# Substitutions in a nanobody against NusB

The target is the transcription antitermination protein NusB from *Sulfurihydrogenibium*.

Target sequence: MKKKKNKSLKFLRKRLLKAARDLSMRVLFAYDFRKEDLFNVLEEFLNTKKFPSEIKEYVLKVINFYNENSQEVDDIIKSHLKNWRFERIGYIERAVLRLGVSELLIIHSKEESKELKDKEIRILFLDLLDLVECYTNSKLSVKFVNGILGKINKELEQNENSIHIGLTQ

Starting nanobody sequence: EVQLLESGGGEVQPGGSLRLSCAASGFTISDDSMSWYRQAPGKQREWVSHIFTSGSILYAESVKGRFTISRDNAKNTLYLQMSSLRAEDTAVYYCARLADRRRGEEIVWGQGTLVTVKP

Predicted structure:
Amino acid sequence: MKKKKNKSLKFLRKRLLKAARDLSMRVLFAYDFRKEDLFNVLEEFLNTKKFPSEIKEYVLKVINFYNENSQEVDDIIKSHLKNWRFERIGYIERAVLRLGVSELLIIHSKEESKELKDKEIRILFLDLLDLVECYTNSKLSVKFVNGILGKINKELEQNENSIHIGLTQ
Amino acid sequence: EVQLLESGGGEVQPGGSLRLSCAASGFTISDDSMSWYRQAPGKQREWVSHIFTSGSILYAESVKGRFTISRDNAKNTLYLQMSSLRAEDTAVYYCARLADRRRGEEIVWGQGTLVTVKP
């Protein structure tokens, strides 16, 4: 019974999660070029439609995570750029990278099996790359974002393994 | 200096109620977004509720319908009224003044107040 209920909630959560990621990306996009307080921008976007509370809760969580960890998130992105300066990344691409790294950090911090984390990360990448294509109409932007998030995810996986090995010593 | 001081924690039976207070000094509480967080032993800090400067409110799904965030501007104090408490609500509860890091502001945390729901 609980397993069947969890599957139904999981399917509904996937649809809501994509919508919440869209909204989170748009908040980070607007915040990047506006000179307003982050939480005023957030409230404005939460009120553009009558969103389900689950979407609002997710967006607030991710935006708070980014705000608390913005230096670390941005530094991770900067360290994986090859021939691009962080300031020259397009606003959509930067917003998606900030969202993606924030969610990767959250996923990797969970006490979940590697299989569950990998599934969450696959869904995350699909949603974010769809957002990049939708808002930029650029296959180059999709390839750019995918390449950077992929490299970052591999590094985060290796750091988890290193921490685990260190603890056994 | 901006400071937050939580109080009102304690031990309570399942189904019981508690009211947490967060006294703010060094800023006007209605000028900033404010949140309640909690941290159970061995777990990551978890967001509970948020109040925007406008007075708009959000709750985490796990506490919706049971917890009420409010503020009293005359006393410069944030509140969390907790009811129908469960064992999983056991945690140290923190209030936070959220800050825009781009403006060079730091998030201000209180020291926390312990809530224990006895099994």
């Amino acid at each position: 019974m609980k397993k069947k209920k969890n599957k139904s909630l999981k399917f509904l959560r996937k649809r809501l999660l994509k919508a919440a990621r869209d909204l989170s990306m748009r908040v980070l996009f607007a915040y990047d070029f506006r000179k307003e307080d982050l939480f005023n921008v957030l409230e404005e976007f939460l009120n553009t439609k009558k969103f389900p509370s689950e979407i609002k809760e997710y967006v607030l969580k991710v935006i708070n995570f980014y705000n608390e960890n913005s230096q670390e998130v941005d530094d991770i992105i900067k360290s994986h750029l090859k021939n691009w300066r962080f300031e020259r990344i397009g606003y959509i691409e930067r917003a998606v990278l900030r969202l993606g790294v924030s969610e990767l950090l959250i996923i990797h911090s969970k006490e979940e099996s590697k299989e569950l984390k990998d599934k969450e990360i696959r869904i995350l990448f699909l949603d974010l790359l769809d957002l990049v294509e939708c808002y930029t109409n650029s296959k180059l932007s999709v390839k750019f974002v995918n390449g950077i998030l992929g490299k970052i995810n591999k590094e985060l996986e290796q750091n988890e393994n290193s921490i685990h090995i260190g603890l056994t010593q | 200096e901006v400071q937050l001081l939580e109080s009102g924690g304690g031990e309570v039976q399942p189904g019981g109620s508690l009211r947490l207070s967060c006294a703010a000094s060094g800023f006007t509480i209605s000028d900033d977004s404010m949140s309640w967080y909690r941290q159970a032993p061995g777990k990551q800090r978890e967001w509970v509720s948020h109040i925007f400067t406008s007075g708009s409110i959000l709750y985490a799904e796990s506490v919706k319908g049971r917890f009420t965030i409010s503020r009293d501007n005359a006393k410069n104090t944030l509140y969390l009224q907790m009811s129908s408490l469960r064992a999983e609500d056991t945690a140290v509860y923190y209030c936070a003044r959220l800050a825009d890091r781009r403006r060079g502001e730091e998030i201000v945390w209180g020291q926390g107040t312990l809530v224990t729901v006895k099994p």

Every structure and change in binding described here is a computational prediction, not an experimental observation.

## Mutant 1: L98→P

The starting nanobody is our first incumbent, the design to beat. Its L98, in CDR3, rests against target F39 and here becomes proline. All told, the L98→P mutant is predicted to bind more weakly, and leucine stays.

The mutant cannot be placed reliably on NusB, so its contacts are unknown. Proline probably offers F39 less hydrophobic surface, and it also constrains the backbone at the base of the loop.

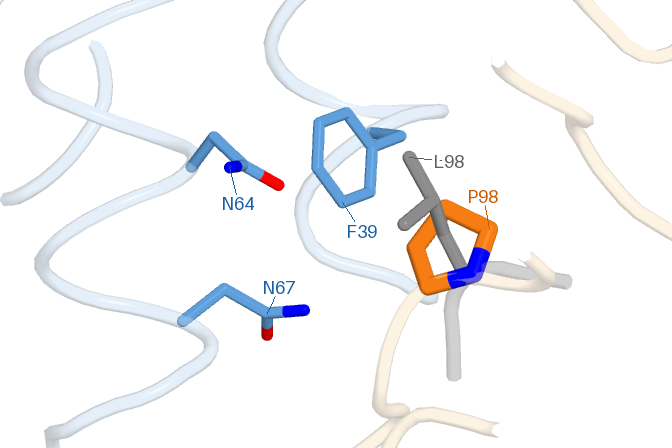
L98→P near target F39, N64 and N67, with the old side chain in gray, the new one in orange and target residues in blue. Each close-up shows one of several predicted models, with close polar atoms joined by dashes; the text goes by what most predictions agree on, which may be fewer bonds.

## Mutant 2: F52→M

Binder F52, in CDR2, lies against a helical patch formed by target F39, L42, E43 and L46. Upon F52→M, the complex is expected to form far less readily, so the incumbent stands.

No dependable binding mode emerges. Methionine is still hydrophobic, which suggests that the patch needs the broad, rigid face of a ring as well.

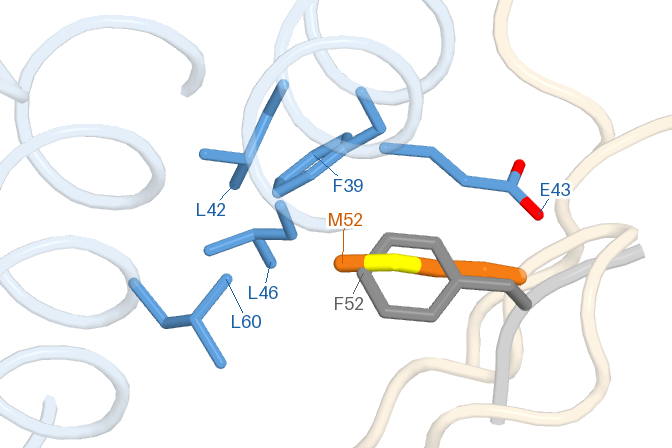
F52→M beside target F39, L42, E43, L46 and L60.

## Mutant 3: R102→G

In CDR3, binder R102 leans on target Y31 and hydrogen-bonds to the target backbone at Y31, R34 and E36. As for R102→G, the prediction is much looser binding, and arginine is retained.

The model finds no convincing placement. Glycine removes the entire side chain, so the likely cost is both the packing and the donors that reach the target's carbonyls.

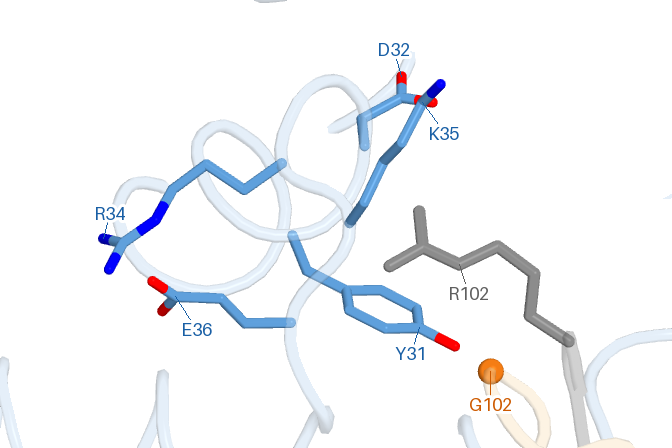
R102→G, laid onto the incumbent's pose, with target Y31, D32, R34, K35 and E36.

## Mutant 4: R102→M

Methionine now replaces the same binder arginine, with its packing on target Y31 and its bonds to the neighboring backbone. Following R102→M, the modelled complex is far less stable, and the substitution is dropped.

The geometry is again too uncertain to read. Methionine mimics arginine's aliphatic stem but cannot donate side-chain hydrogen bonds, which points to the guanidinium group as important.

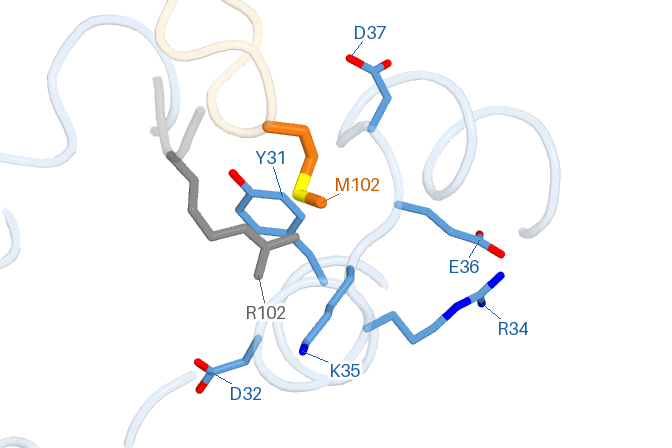
R102→M, superposed on the incumbent's pose, with target Y31, R34, E36 and their neighbors.

## Mutant 5: S56→R

Binder S56, in CDR2, hydrogen-bonds to target E43. Assuming the binder acquires S56→R, the complex is expected to be much less stable, so we keep serine.

There is no trustworthy pose to inspect. Arginine near glutamate looks attractive on charge alone, but it is probably too long to reproduce the close bond of a small hydroxyl.

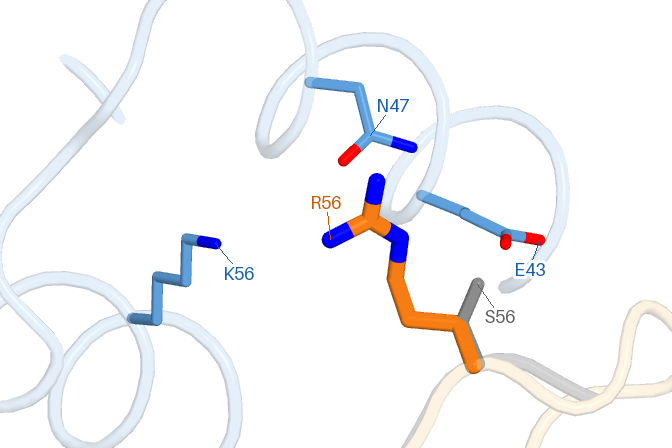
S56→R, laid onto the incumbent's pose, with target E43, N47 and K56.

## Mutant 6: R103→Y

Binder R103, in CDR3, only grazes target D37. With R103→Y, the nanobody is predicted to grip far worse, and the incumbent holds.

The mutant has no well-defined placement, and so slight an original contact does not explain so large a loss. Perhaps the positive charge matters near the acidic target residues E36 and D37.

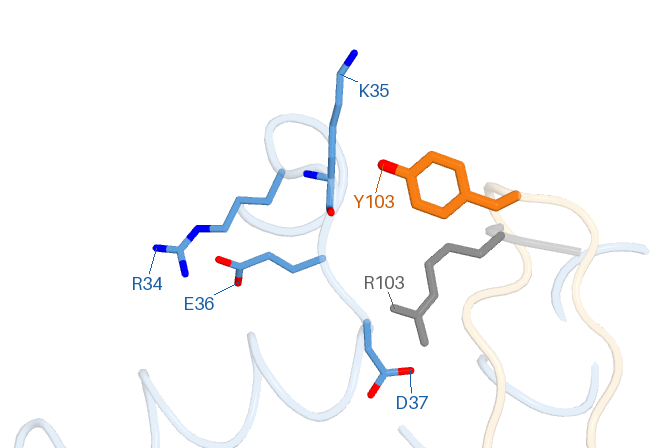
R103→Y beside target R34, K35, E36 and D37.

## Mutant 7: A99→G

Binder A99, in CDR3, hydrogen-bonds through its backbone to target N67. Overall, the A99→G mutant is predicted to bind more strongly, and it becomes the incumbent.

G99 keeps that bond. Binder R102 gains a hydrogen bond to target Y31, and binder R45 a backbone-to-backbone bond with target Q169. Lost are the bond from binder Y37 to target E68, the packing of binder H50 on target F39, and the bond from R102 to the target's E36 backbone. Since the changes all lie elsewhere, I suspect that glycine's flexibility lets the loop and the interface settle differently.

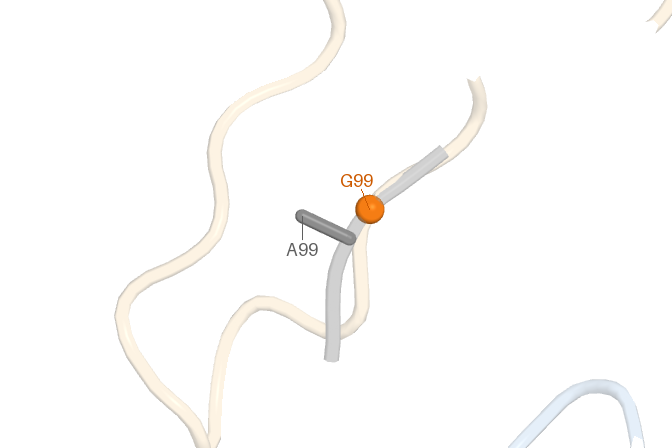
A99→G, with no target residue close enough to be drawn.

## Mutant 8: F52→N

With G99 in place, we return to binder F52 and its contacts with target F39, L42, E43 and L46. Upon F52→N, the complex is predicted to form much less readily, so phenylalanine stays.

No reliable structure results. Asparagine is small and polar, and presumably covers this largely hydrophobic patch poorly.

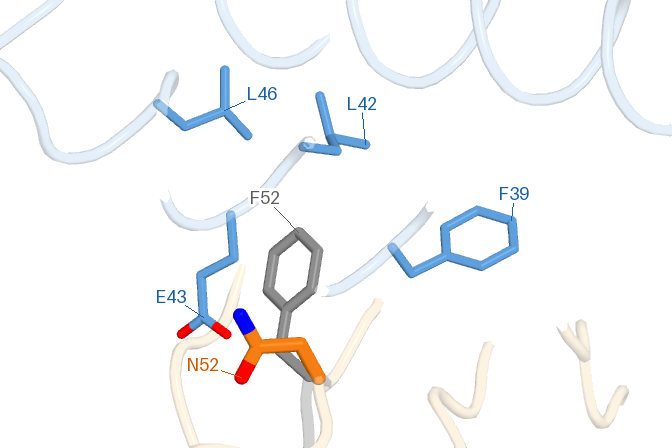
F52→N, superposed on the incumbent's pose, with target F39, L42, E43 and L46.

## Mutant 9: I107→N

Binder I107, toward the end of CDR3, sits against target E68. For I107→N, the computed result is tighter binding, and the new incumbent carries both G99 and N107.

N107 hydrogen-bonds to E68. Binder R102 also regains its bond to the target's E36 backbone, while binder R45 loses its bond with target Q169. An amide that can donate to a carboxylate is plausibly a better neighbor for glutamate than a hydrocarbon is.

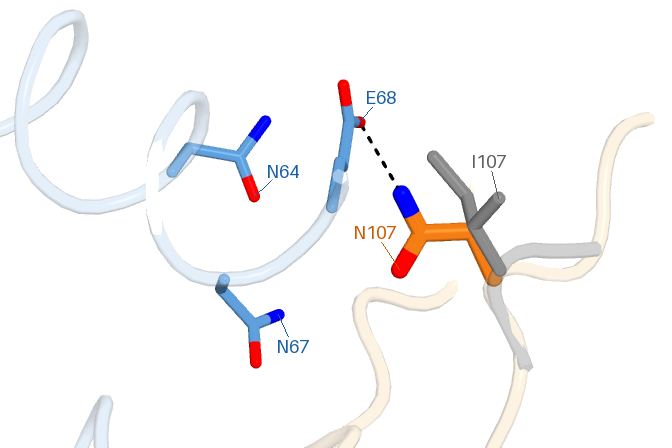
I107→N beside target N64, N67 and E68.

## Mutant 10: R101→N

Binder R101, in CDR3, packs against target N67, bonds to it through its own backbone, and reaches the backbone of target E68 with its side chain. Following R101→N, the modelled complex is far less stable, and arginine is kept.

N101 preserves the N67 contacts, but its side chain now bonds to the backbone of N67 instead of E68. Hydrogen bonds also disappear from binder T53 to target N40, binder E61 to target S53, and binder R102 to target Y31. The shorter reach may shift the whole nanobody enough to disturb distant contacts.

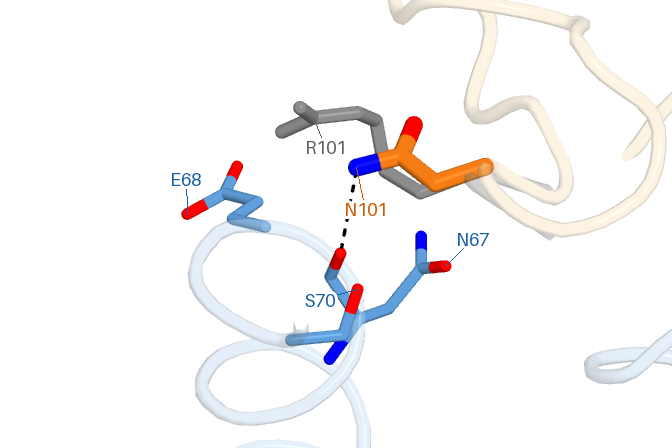
R101→N beside target N67, E68 and S70.

## Mutant 11: R102→D

In the incumbent, R102 both packs against and hydrogen-bonds to target Y31, besides bonding to the target backbone at Y31, R34 and E36. If the binder acquires R102→D, the complex is expected to be far less stable, so nothing changes.

The model cannot settle on a pose. Aspartate is short and negative, with nothing to donate to carbonyls, and nearby target D32 and E36 may repel it.

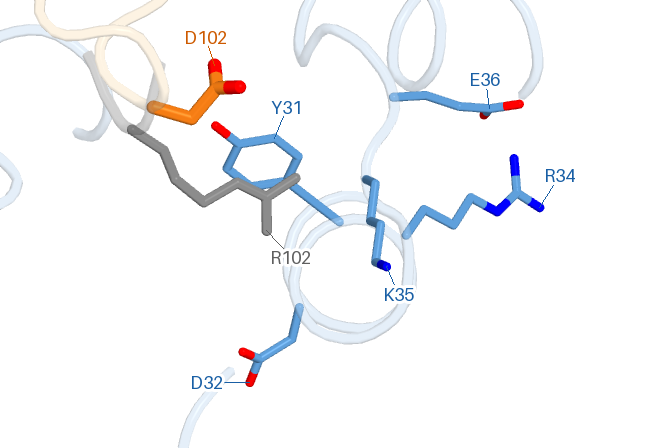
R102→D, laid onto the incumbent's pose, with target Y31, D32, R34, K35 and E36.

## Mutant 12: S33→M

Binder S33, in CDR1, touches target F39. With S33→M, the predicted grip is much worse, and serine remains.

The new contacts cannot be assigned with confidence. Binder F52 and L98 already flank F39, so there may be no room for a longer side chain, even a hydrophobic one.

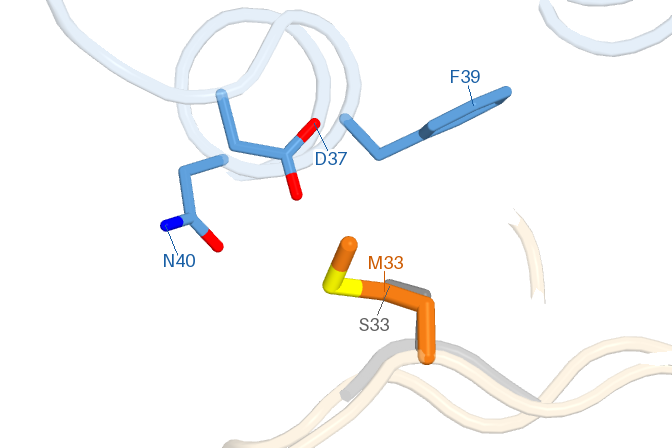
S33→M beside target D37, F39 and N40.

## Mutant 13: F52→E

Glutamate now replaces the binder ring that covers target F39, L42, E43 and L46. Upon F52→E, the complex is expected to form far less readily, and the incumbent stands.

No credible arrangement is found. The substitution would probably bury a charge against hydrophobic residues, next to the like charge of E43.

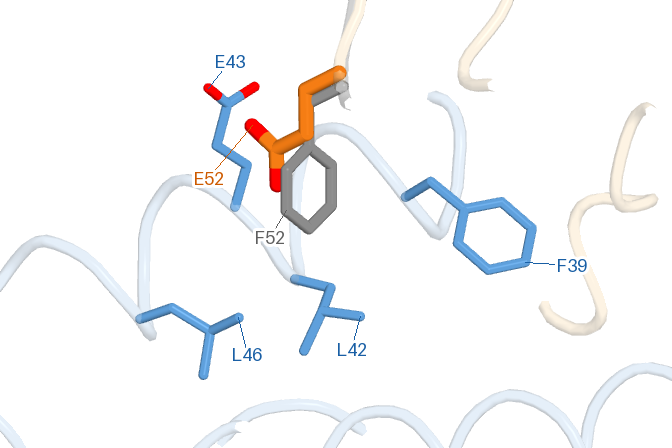
F52→E, superposed on the incumbent's pose, with target F39, L42, E43 and L46.

## Mutant 14: R102→Y

Here tyrosine replaces binder R102, the partner of target Y31 and of the backbone at Y31, R34 and E36. In the case of R102→Y, modelled binding is far looser, so arginine stays.

The placement is unreliable. A ring could in principle pack against Y31, but a hydroxyl seems a poor substitute for the spread of donors and the positive charge of a guanidinium group.

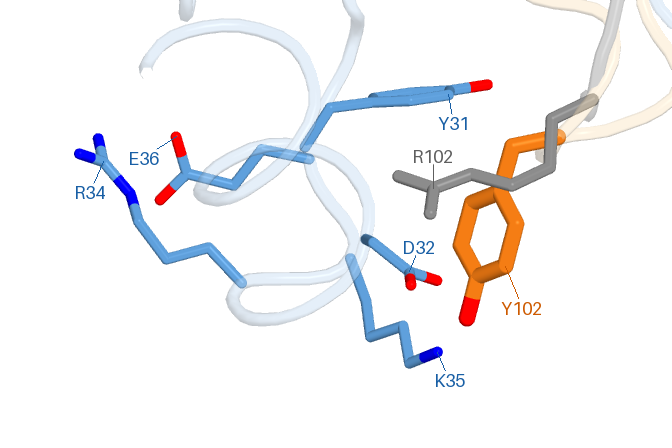
R102→Y beside target Y31, D32, R34, K35 and E36.

## Mutant 15: L98→D

Binder L98, resting on target F39, now becomes aspartate. Following L98→D, the computed complex is much less stable, and leucine is retained.

D98 still touches F39, and binder H50 regains its packing there, so the contacts alone do not explain the loss. The likely cost is stripping water from a carboxylate to set it against an aromatic ring.

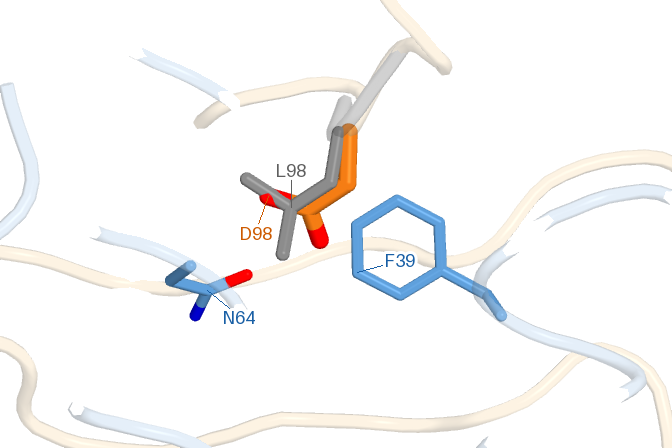
L98→D beside target F39 and N64.

## Mutant 16: S54→K

Binder S54, in CDR2, hydrogen-bonds to target E43. Should the binder acquire S54→K, the complex is predicted to be more stable, and K54 joins G99 and N107 in the incumbent.

K54 packs against E43 and bonds to it through its backbone. The backbones of binder G55 and S56 now bond to E43 too, and S56 gains a bond to target N47. Binder E61 loses its bond to target S53, and binder R102 its bond to the target's E36 backbone. The gain probably comes from the CDR2 turn closing around the glutamate. Lysine's charge may help, although no salt bridge appears.

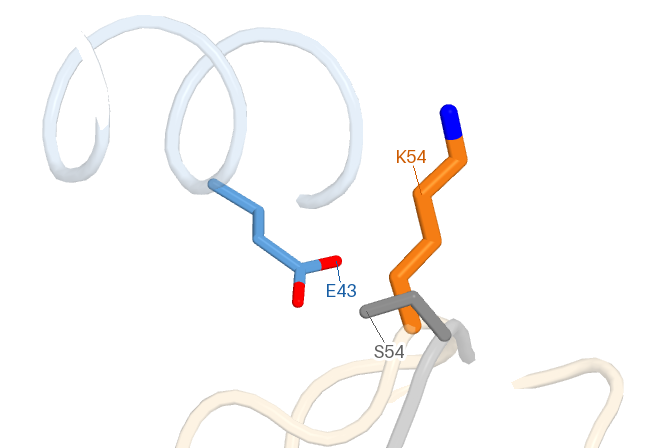
S54→K beside target E43.

## Mutant 17: G55→Y

Binder G55, in the same turn, makes a backbone hydrogen bond to target E43. With G55→Y, the nanobody is predicted to grip far worse, and glycine is kept.

Y55 makes the same bond, so the contacts offer no explanation. The turn may need backbone angles that are comfortable for glycine and strained for tyrosine.

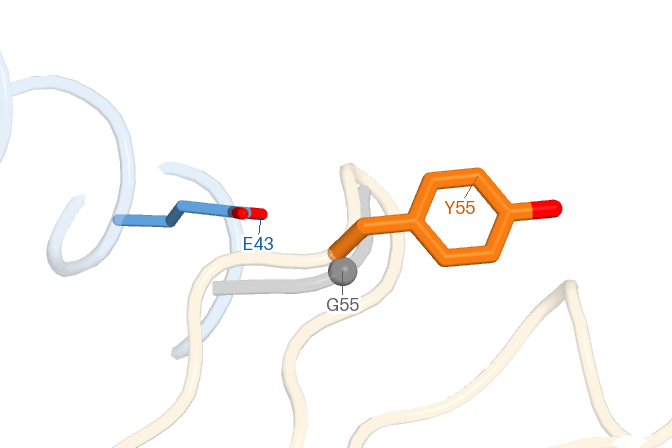
G55→Y beside target E43.

## The best design and what NusB favors

The best design of the series carries S54→K, A99→G and I107→N. It is predicted to bind far better than the starting nanobody, and its interface is modelled with confidence.

Final sequence: EVQLLESGGGEVQPGGSLRLSCAASGFTISDDSMSWYRQAPGKQREWVSHIFTKGSILYAESVKGRFTISRDNAKNTLYLQMSSLRAEDTAVYYCARLGDRRRGEENVWGQGTLVTVKP

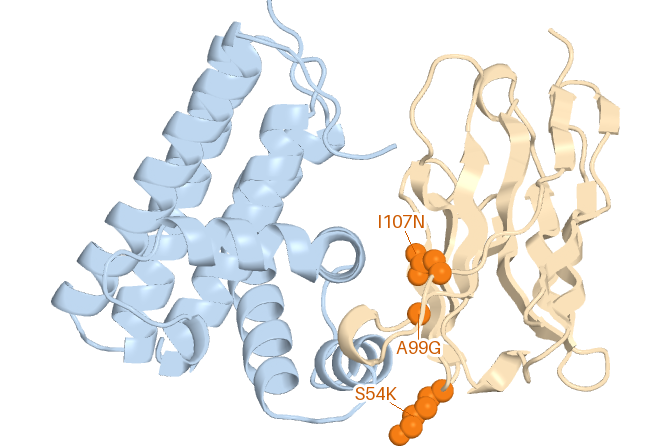
The final complex, with NusB in pale blue, the nanobody in pale orange and the side chains that differ from the start as orange spheres.

The predictions favor a snug hydrophobic center around target F39, with an aromatic ring at binder position 52, leucine at 98 and a small residue at 33. Beside it, they favor a CDR2 turn of K54, G55 and S56 that presents backbone donors and a hydroxyl to target E43.

In CDR3, they favor long arginines that reach the target backbone: binder R101 at target E68, and binder R102 around target Y31 and R34. Arginine is also preferred to tyrosine at binder position 103, near target D37. Glycine suits binder position 99, probably for its flexibility, and asparagine at 107 gives target E68 a polar partner.

The predictions argue against acidic residues at binder positions 52 and 98, proline at 98, bulky side chains at 33, 55 and 56, and shortening R101. Above all, they favor keeping binder F52 and R102, where every replacement tried is computed to bind far more weakly.